Tuning a nanobody against the valyl-tRNA synthetase modifier

Our target was the valyl-tRNA synthetase modifier: MKKLLPLAFLLTASFVTHSADTNDKHCRDVNKLAENVMLFRQEGVSVVRQMEMIESIKPSRDFKRLMEMMVEEAYKEPKFGSEEYKAEAITEFANNWYIQCKQANRNK

The starting binder was this nanobody: QWQLVESGGGLVQAGGSLRLSCTASGFSVSGANLGWYRQTAGNEREWVAFIVEANLIVYADSVKGRFTISRDNAKNTVYLQMNSLKPEDTAVYYCAAVELSGGRYTSYWGQGTPVTVSS

In silico complex, binder last:
């Protein structure tokens, strides 16, 4: 079961300053990023490779922390063999990141 | 309907180079999740290089530094430039796209293009 505390802290810090429309767009971007991170996980990319990718794009400090936490969370989940279970893993991971993003912004 | 067509495979000596092409129809390669996979006889298909929206790119350890994935949006094509080829790179190479929409994971595959690297 996924722990929510670190995600909520990072999402809160990232989204406090945005308007409602901008916050929804931002959370949709977080959702897409989470899809891609779990897609890499499900396709067999190693955690080290994803961390190296993060460093190579030279992200801002806050974006780096977000991506690193997201990658760490993805590798707590199993790598599945079937497309159906991969789809479930990707969708659930991305939904959770989107929902927590929206919840963090609503609380502000 | 999404379709992918690979080309550019063939026979090459070790140390040589090839460029594989994957041309898409029915969707834009811009912002799509695409990758190259390869399969040797009797083995599972393995990922080689993957490119997603925002041009995030990852490579398998066995090809890092030798292979380069890129896309040309004007030609709706994804490339795999393969340099310093080794006999271990001998495989059928597949282009694949992954559609993540509406809670579904759907893979679209090309027909494959054979690559043989002779020693």
């Amino acid at each position: 079961m996924k722990k929510l505390l670190p995600l909520a802290f990072l999402l809160t810090a990232s989204f406090v300053t945005h308007s409602a429309d901008t916050n929804d767009k931002h959370c949709r971007d977080v959702n897409k990023l989470a899809e891609n991170v779990m897609l890499f996980r499900q396709e067999g990319v190693s955690v080290v490779r994803q961390m190296e990718m993060i460093e190579s794009i030279k992200p801002s400090r806050d974006f780096k922390r977000l991506m690193e936490m997201m990658v760490e969370e993805a590798y707590k989940e199993p790598k599945f063999g079937s497309e159906e279970y991969k789809a479930e893993a990707i969708t659930e991971f991305a939904n959770n990141w989107y929902i927590q993003c929206k919840q963090a912004n609503r609380n502000k | 309907q999404w379709q992918l067509v690979e080309s550019g495979g063939g026979l090459v000596q070790a140390g040589g180079s090839l460029r594989l092409s994957c041309t898409a129809s029915g969707f834009s390669v811009s912002g799509a999740n695409l990758g190259w996979y390869r399969q040797t006889a009797g083995n599972e298909r393995e990922w080689v290089a993957f490119i997603v929206e925002a041009n995030l790119i990852v490579y398998a350890d066995s090809v890092k530094g030798r292979f380069t994935i890129s896309r040309d949006n004007a030609k709706n094509t994804v490339y795999l430039q393969m340099n310093s080829l080794k006999p271990e790179d001998t495989a059928v190479y597949y282009c694949a796209a992954v559609e993540l929409s509406g809670g579904r994971y759907t893979s679209y595959w090309g027909q494959g293009t054979p690559v043989t690297v002779s020693s």

The site lay mostly on the target's helices. It offered greasy side chains, including Leu39, Phe40, Met53 and Ile90, among charged ones such as Lys32, Glu35, Glu43 and Arg49. All structures and binding outcomes here were computed, not measured. Numbering runs sequentially along each chain and follows no antibody scheme.

The starting design, our first running best, had no reliably predicted pose on the target. The first mutant was F50Y, and its computed binding was flat against the running best. The change added a hydroxyl to a ring in the binder's CDR2 loop, but the pose stayed uncertain, and Phe50 was retained.

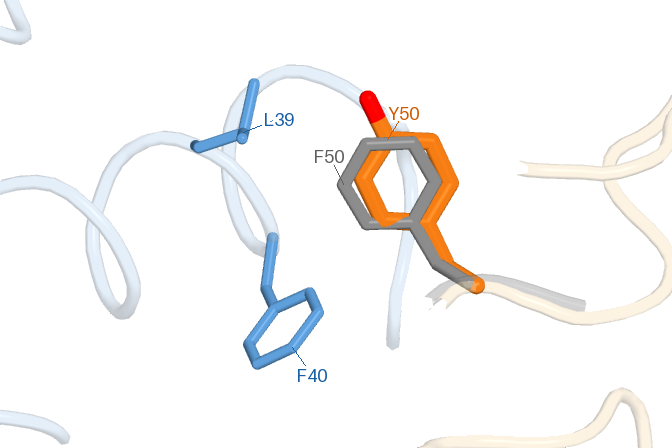
F50Y is shown with the old side chain in gray, the new one in orange, and target Leu39 and Phe40 in blue. Dashes in these pictures mark polar contacts in a single prediction; the text counts only contacts that most of the models share.

Next came L56F+Y105N, and the predicted verdict was an impaired binder. CDR2 gained an aromatic ring while CDR3 lost one. With no dependable pose and both changes made together, neither could be singled out.

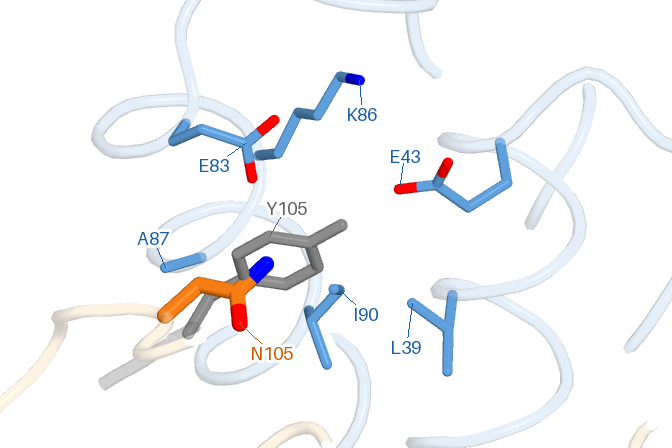
Y105N is shown with target Leu39, Glu43, Glu83, Lys86, Ala87 and Ile90.

Against the target, Y105P was predicted to perform worse than the running best. Proline removes the aromatic ring and restricts the backbone, but there were no trustworthy contacts to say whether either mattered.

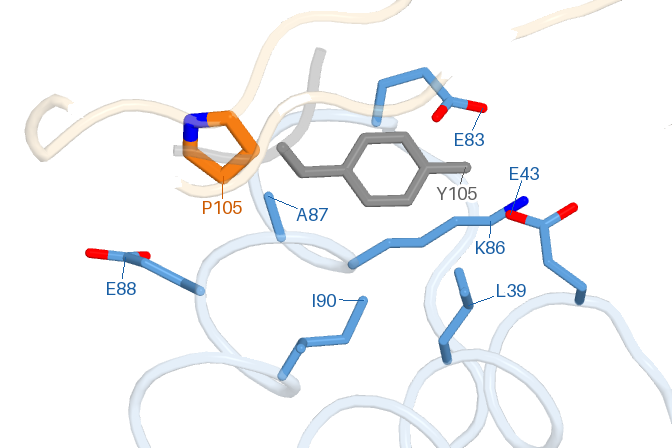
Y105P appears with target residues including Leu39, Glu43 and Ile90.

If tested, V58F+R104S would be expected to come out behind the running best. It enlarged a CDR2 side chain and removed a positive charge from CDR3. The pose remained unresolved, so the starting design stood.

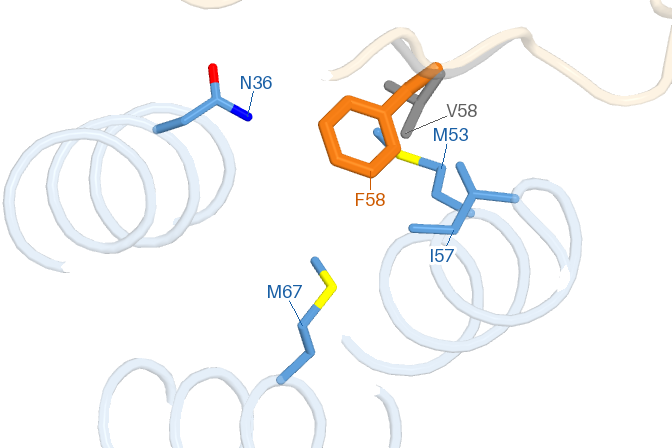
V58F is shown with target Asn36, Met53, Ile57 and Met67, the old binder laid onto the new pose.

For N33K, computed binding rose far above the running best. The nanobody now had a defined pose, in which Lys33 of CDR1 formed a salt bridge with target Glu35, hydrogen-bonded to Asn36 and lay against Leu39. Lysine's long, greasy stem and charged tip probably suited this mixed patch, despite the like charge of target Lys32 nearby. This mutant became the running best.

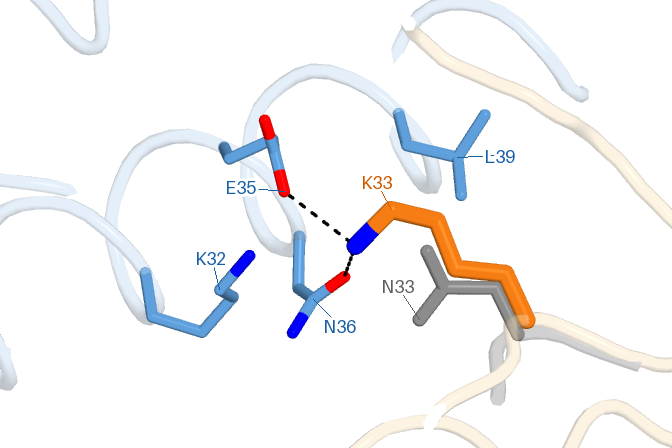
N33K is shown with target Lys32, Glu35, Asn36 and Leu39.

The predicted verdict on L100D was a severely impaired binder. In CDR3, Leu100 had rested against target Glu35 and Ile90. Aspartate gave up that packing and put a negative charge beside Glu35, both plausible costs. Binder Tyr105 traded its contact with target Leu39 for Glu35, and binder Glu53 lost its salt bridge to target Lys32.

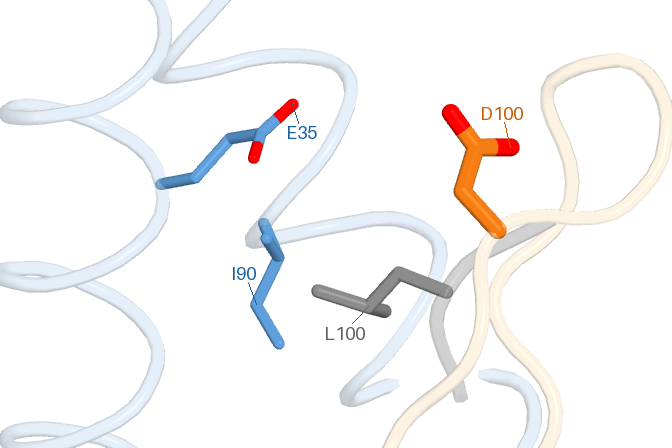
L100D appears with target Glu35 and Ile90.

L100N+R104I performed far worse than the running best in the predictions. Binder Asn100 hydrogen-bonded to target Glu35 but lost leucine's packing, while Ile104 made no lasting contact where arginine had only grazed target Ala87. Binder Tyr105 again turned to Glu35, leaving target Leu39 and Glu43. Since asparagine is neutral, lost packing looked like the common thread at position 100, although R104I may have contributed.

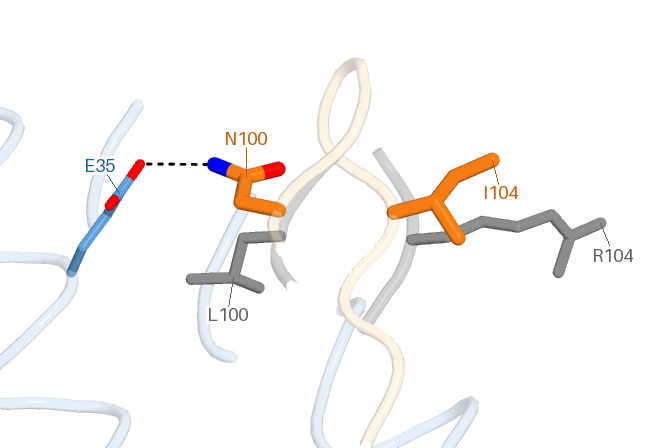
L100N+R104I is shown with target Glu35, the old binder laid onto the new pose.

K33S+Y105F was expected to finish far behind the running best. The pose became uncertain again. Serine could not replace the salt bridge from binder Lys33 to target Glu35, and phenylalanine lacked the hydroxyl of Tyr105, which had hydrogen-bonded to target Glu43. Either loss, or both, could have been responsible.

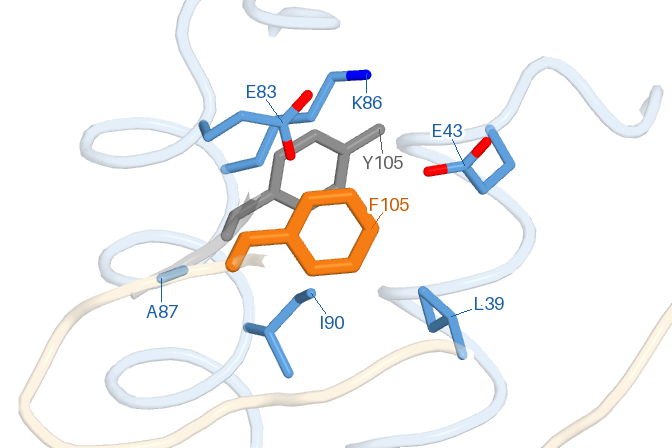
Y105F appears with target Leu39, Glu43, Glu83, Lys86, Ala87 and Ile90.

Computed against the running best, S107R was positive for binding. In CDR3, Ser107 had hydrogen-bonded to target Glu83, whereas arginine formed salt bridges with both Glu43 and Glu83. Its reach and charge apparently outweighed the nearness of target Lys86. Binder Asp61 also settled against target Arg49, and S107R was carried forward alongside N33K.

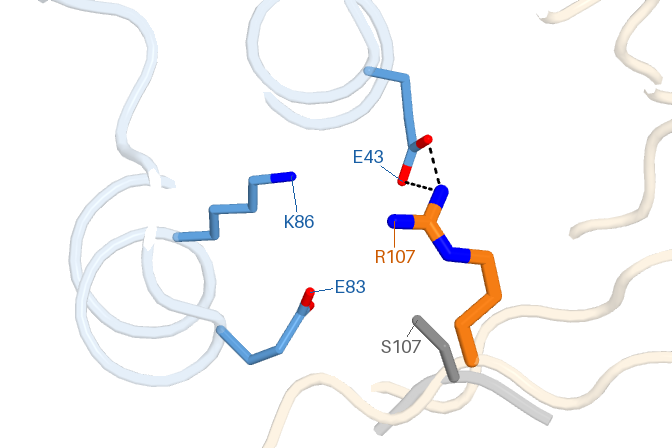
S107R is shown with target Glu43, Glu83 and Lys86.

For K33H, the prediction was a greatly weakened binder. His33 touched target Leu39 and Phe40, but the salt bridge to Glu35 and the hydrogen bond to Asn36 were gone. Histidine is shorter than lysine and mostly uncharged, which suggested that packing alone was not enough here.

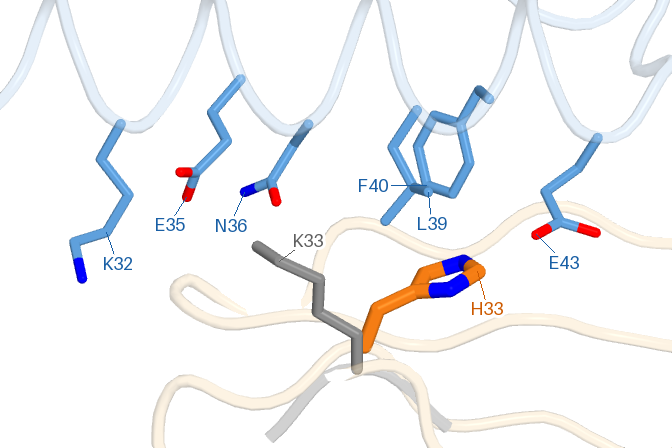
K33H appears with target Lys32, Glu35, Asn36, Leu39, Phe40 and Glu43.

Against the target, A54I+Y59S was modelled as performing better than the running best. In CDR2, Ala54 had made no consistent contact, but isoleucine nestled against target Lys32, Leu33 and Asn36. Binder Tyr59 had only brushed target Arg49, whereas Ser59 made a backbone hydrogen bond to it. Binder Leu56 also reached target Phe40, and binder Leu100 reached target Ala87. Either change could have helped, and both joined the running best.

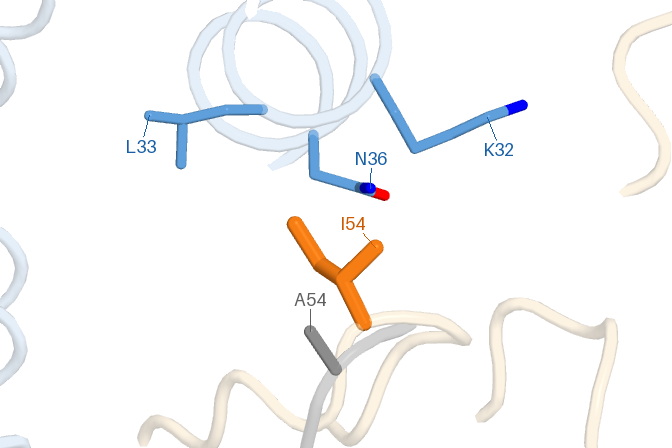
A54I is shown with target Lys32, Leu33 and Asn36.

In a test, F50L would be expected to come out level with the running best. Leucine kept the ring's contacts with target Phe40 and Glu43 but not Val45, and binder Tyr105 slipped off target Leu39. A smaller hydrophobic side chain seemed adequate, but with no gain, Phe50 stayed.

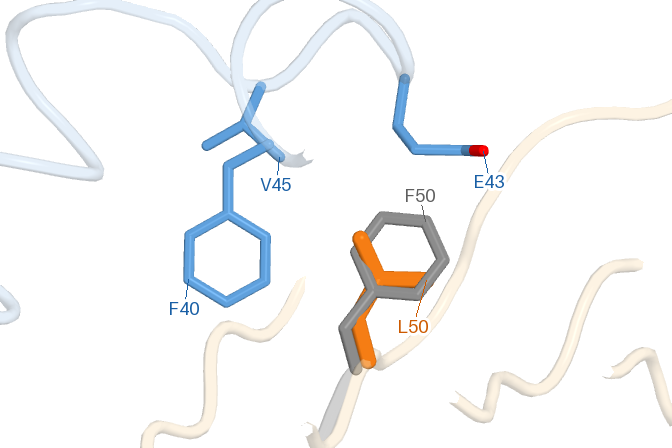
F50L appears with target Phe40, Glu43 and Val45.

The computed outcome of V98H was flat for binding. In CDR3, Val98 had only skimmed target Leu39 and Glu43. Histidine pressed against Glu43, as binder Tyr105 now did too, yet the added contact brought no predicted benefit and the change was dropped.

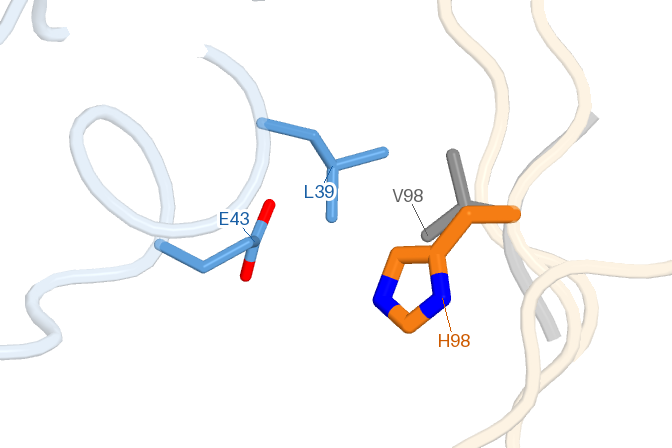
V98H is shown with target Leu39 and Glu43.

With K33N+I54A, the predicted verdict was a much poorer binder. Both positions had reverted to their starting residues. Asn33 touched target Leu39 without bonding to Glu35 or Asn36, Ala54 lost isoleucine's packing, and binder Glu53 let go of target Lys32. The result agreed with the earlier mutants, though it could not divide the loss between the changes.

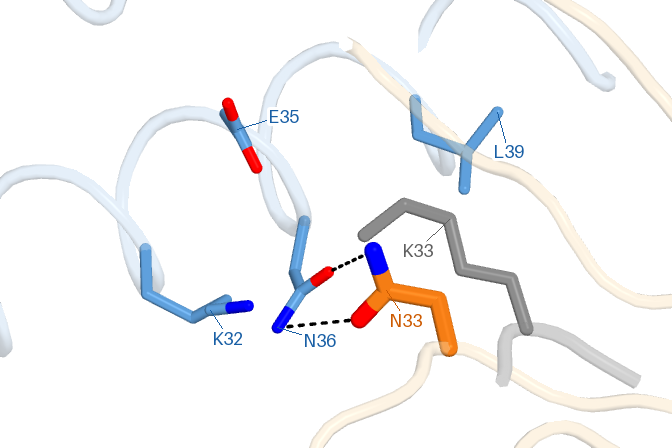
K33N appears with target Lys32, Glu35, Asn36 and Leu39.

L56I was predicted to perform worse than the running best. Both side chains lay against target Phe40, Met53 and Ile57, so the contacts did not explain the drop. Isoleucine branches closer to the backbone and perhaps fitted less comfortably.

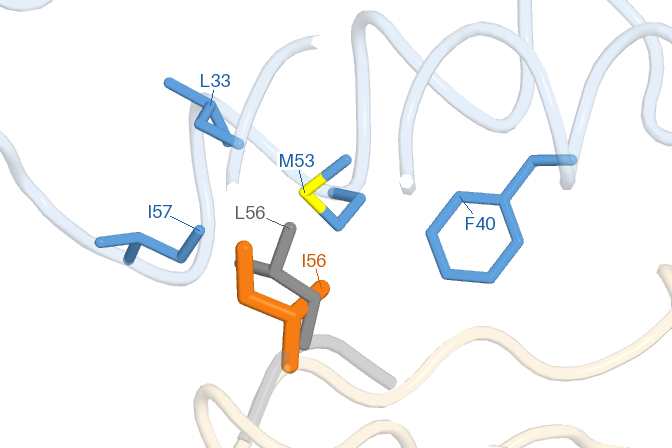
L56I is shown with target Leu33, Phe40, Met53 and Ile57.

If tested, V52R+R104F would be expected to fall far behind the running best. In CDR2, Val52 had sat against target Asn36 and Phe40. Arginine kept those contacts, reached Leu39 and hydrogen-bonded to Asn36, while binder position 104 still only grazed target Ala87. However, binder Lys33 was again close to target Lys32, and binder Leu100 lost touch with Ala87. Extra bulk and charge at position 52 may have unsettled the interface, but R104F could not be ruled out.

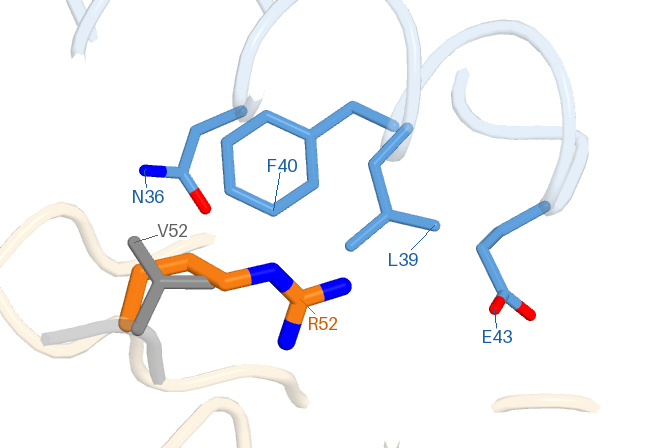
V52R appears with target Asn36, Leu39, Phe40 and Glu43.

The overall best design was therefore N33K+A54I+Y59S+S107R, with a confidently modelled interface and far better predicted binding than the start. Its sequence was: QWQLVESGGGLVQAGGSLRLSCTASGFSVSGAKLGWYRQTAGNEREWVAFIVEINLIVSADSVKGRFTISRDNAKNTVYLQMNSLKPEDTAVYYCAAVELSGGRYTRYWGQGTPVTVSS

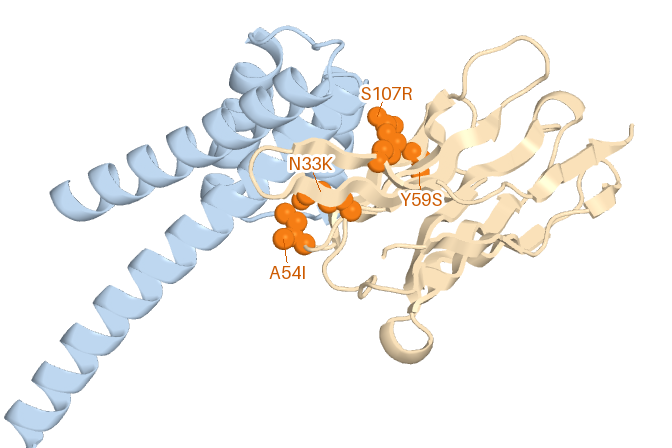
The whole final complex is shown with the target in pale blue, the binder in pale orange, and the side chains that differ from the start as orange spheres.

So what did this target want from a binder? Above all, the predictions favored lysine at binder position 33, long and positive enough to pair with target Glu35 while touching Asn36 and Leu39. They also favored arginine at 107, whose salt bridge to target Glu43 persisted in the final design.

Around those charges, they favored hydrophobic packing: binder Leu100 against target Glu35, Ala87 and Ile90, and binder Leu56 against target Phe40, Met53 and Ile57. Binder Phe50, Val52 and Val58 also gathered around Phe40, with leucine tolerated at 50. Binder Tyr105 supplied both a broad ring and a hydrogen bond to target Glu43, while binder Ile54 and Ser59 were favored as a pair.

The predictions argued against shorter, neutral side chains at binder position 33, small polar or acidic ones at 100, isoleucine at 56 and proline at 105. Less certainly, they disfavored the other replacements for Tyr105 and arginine at 52. Extra contacts alone did not ensure better predicted binding; what appeared to matter was matching each side chain's charge and shape to its patch of the target.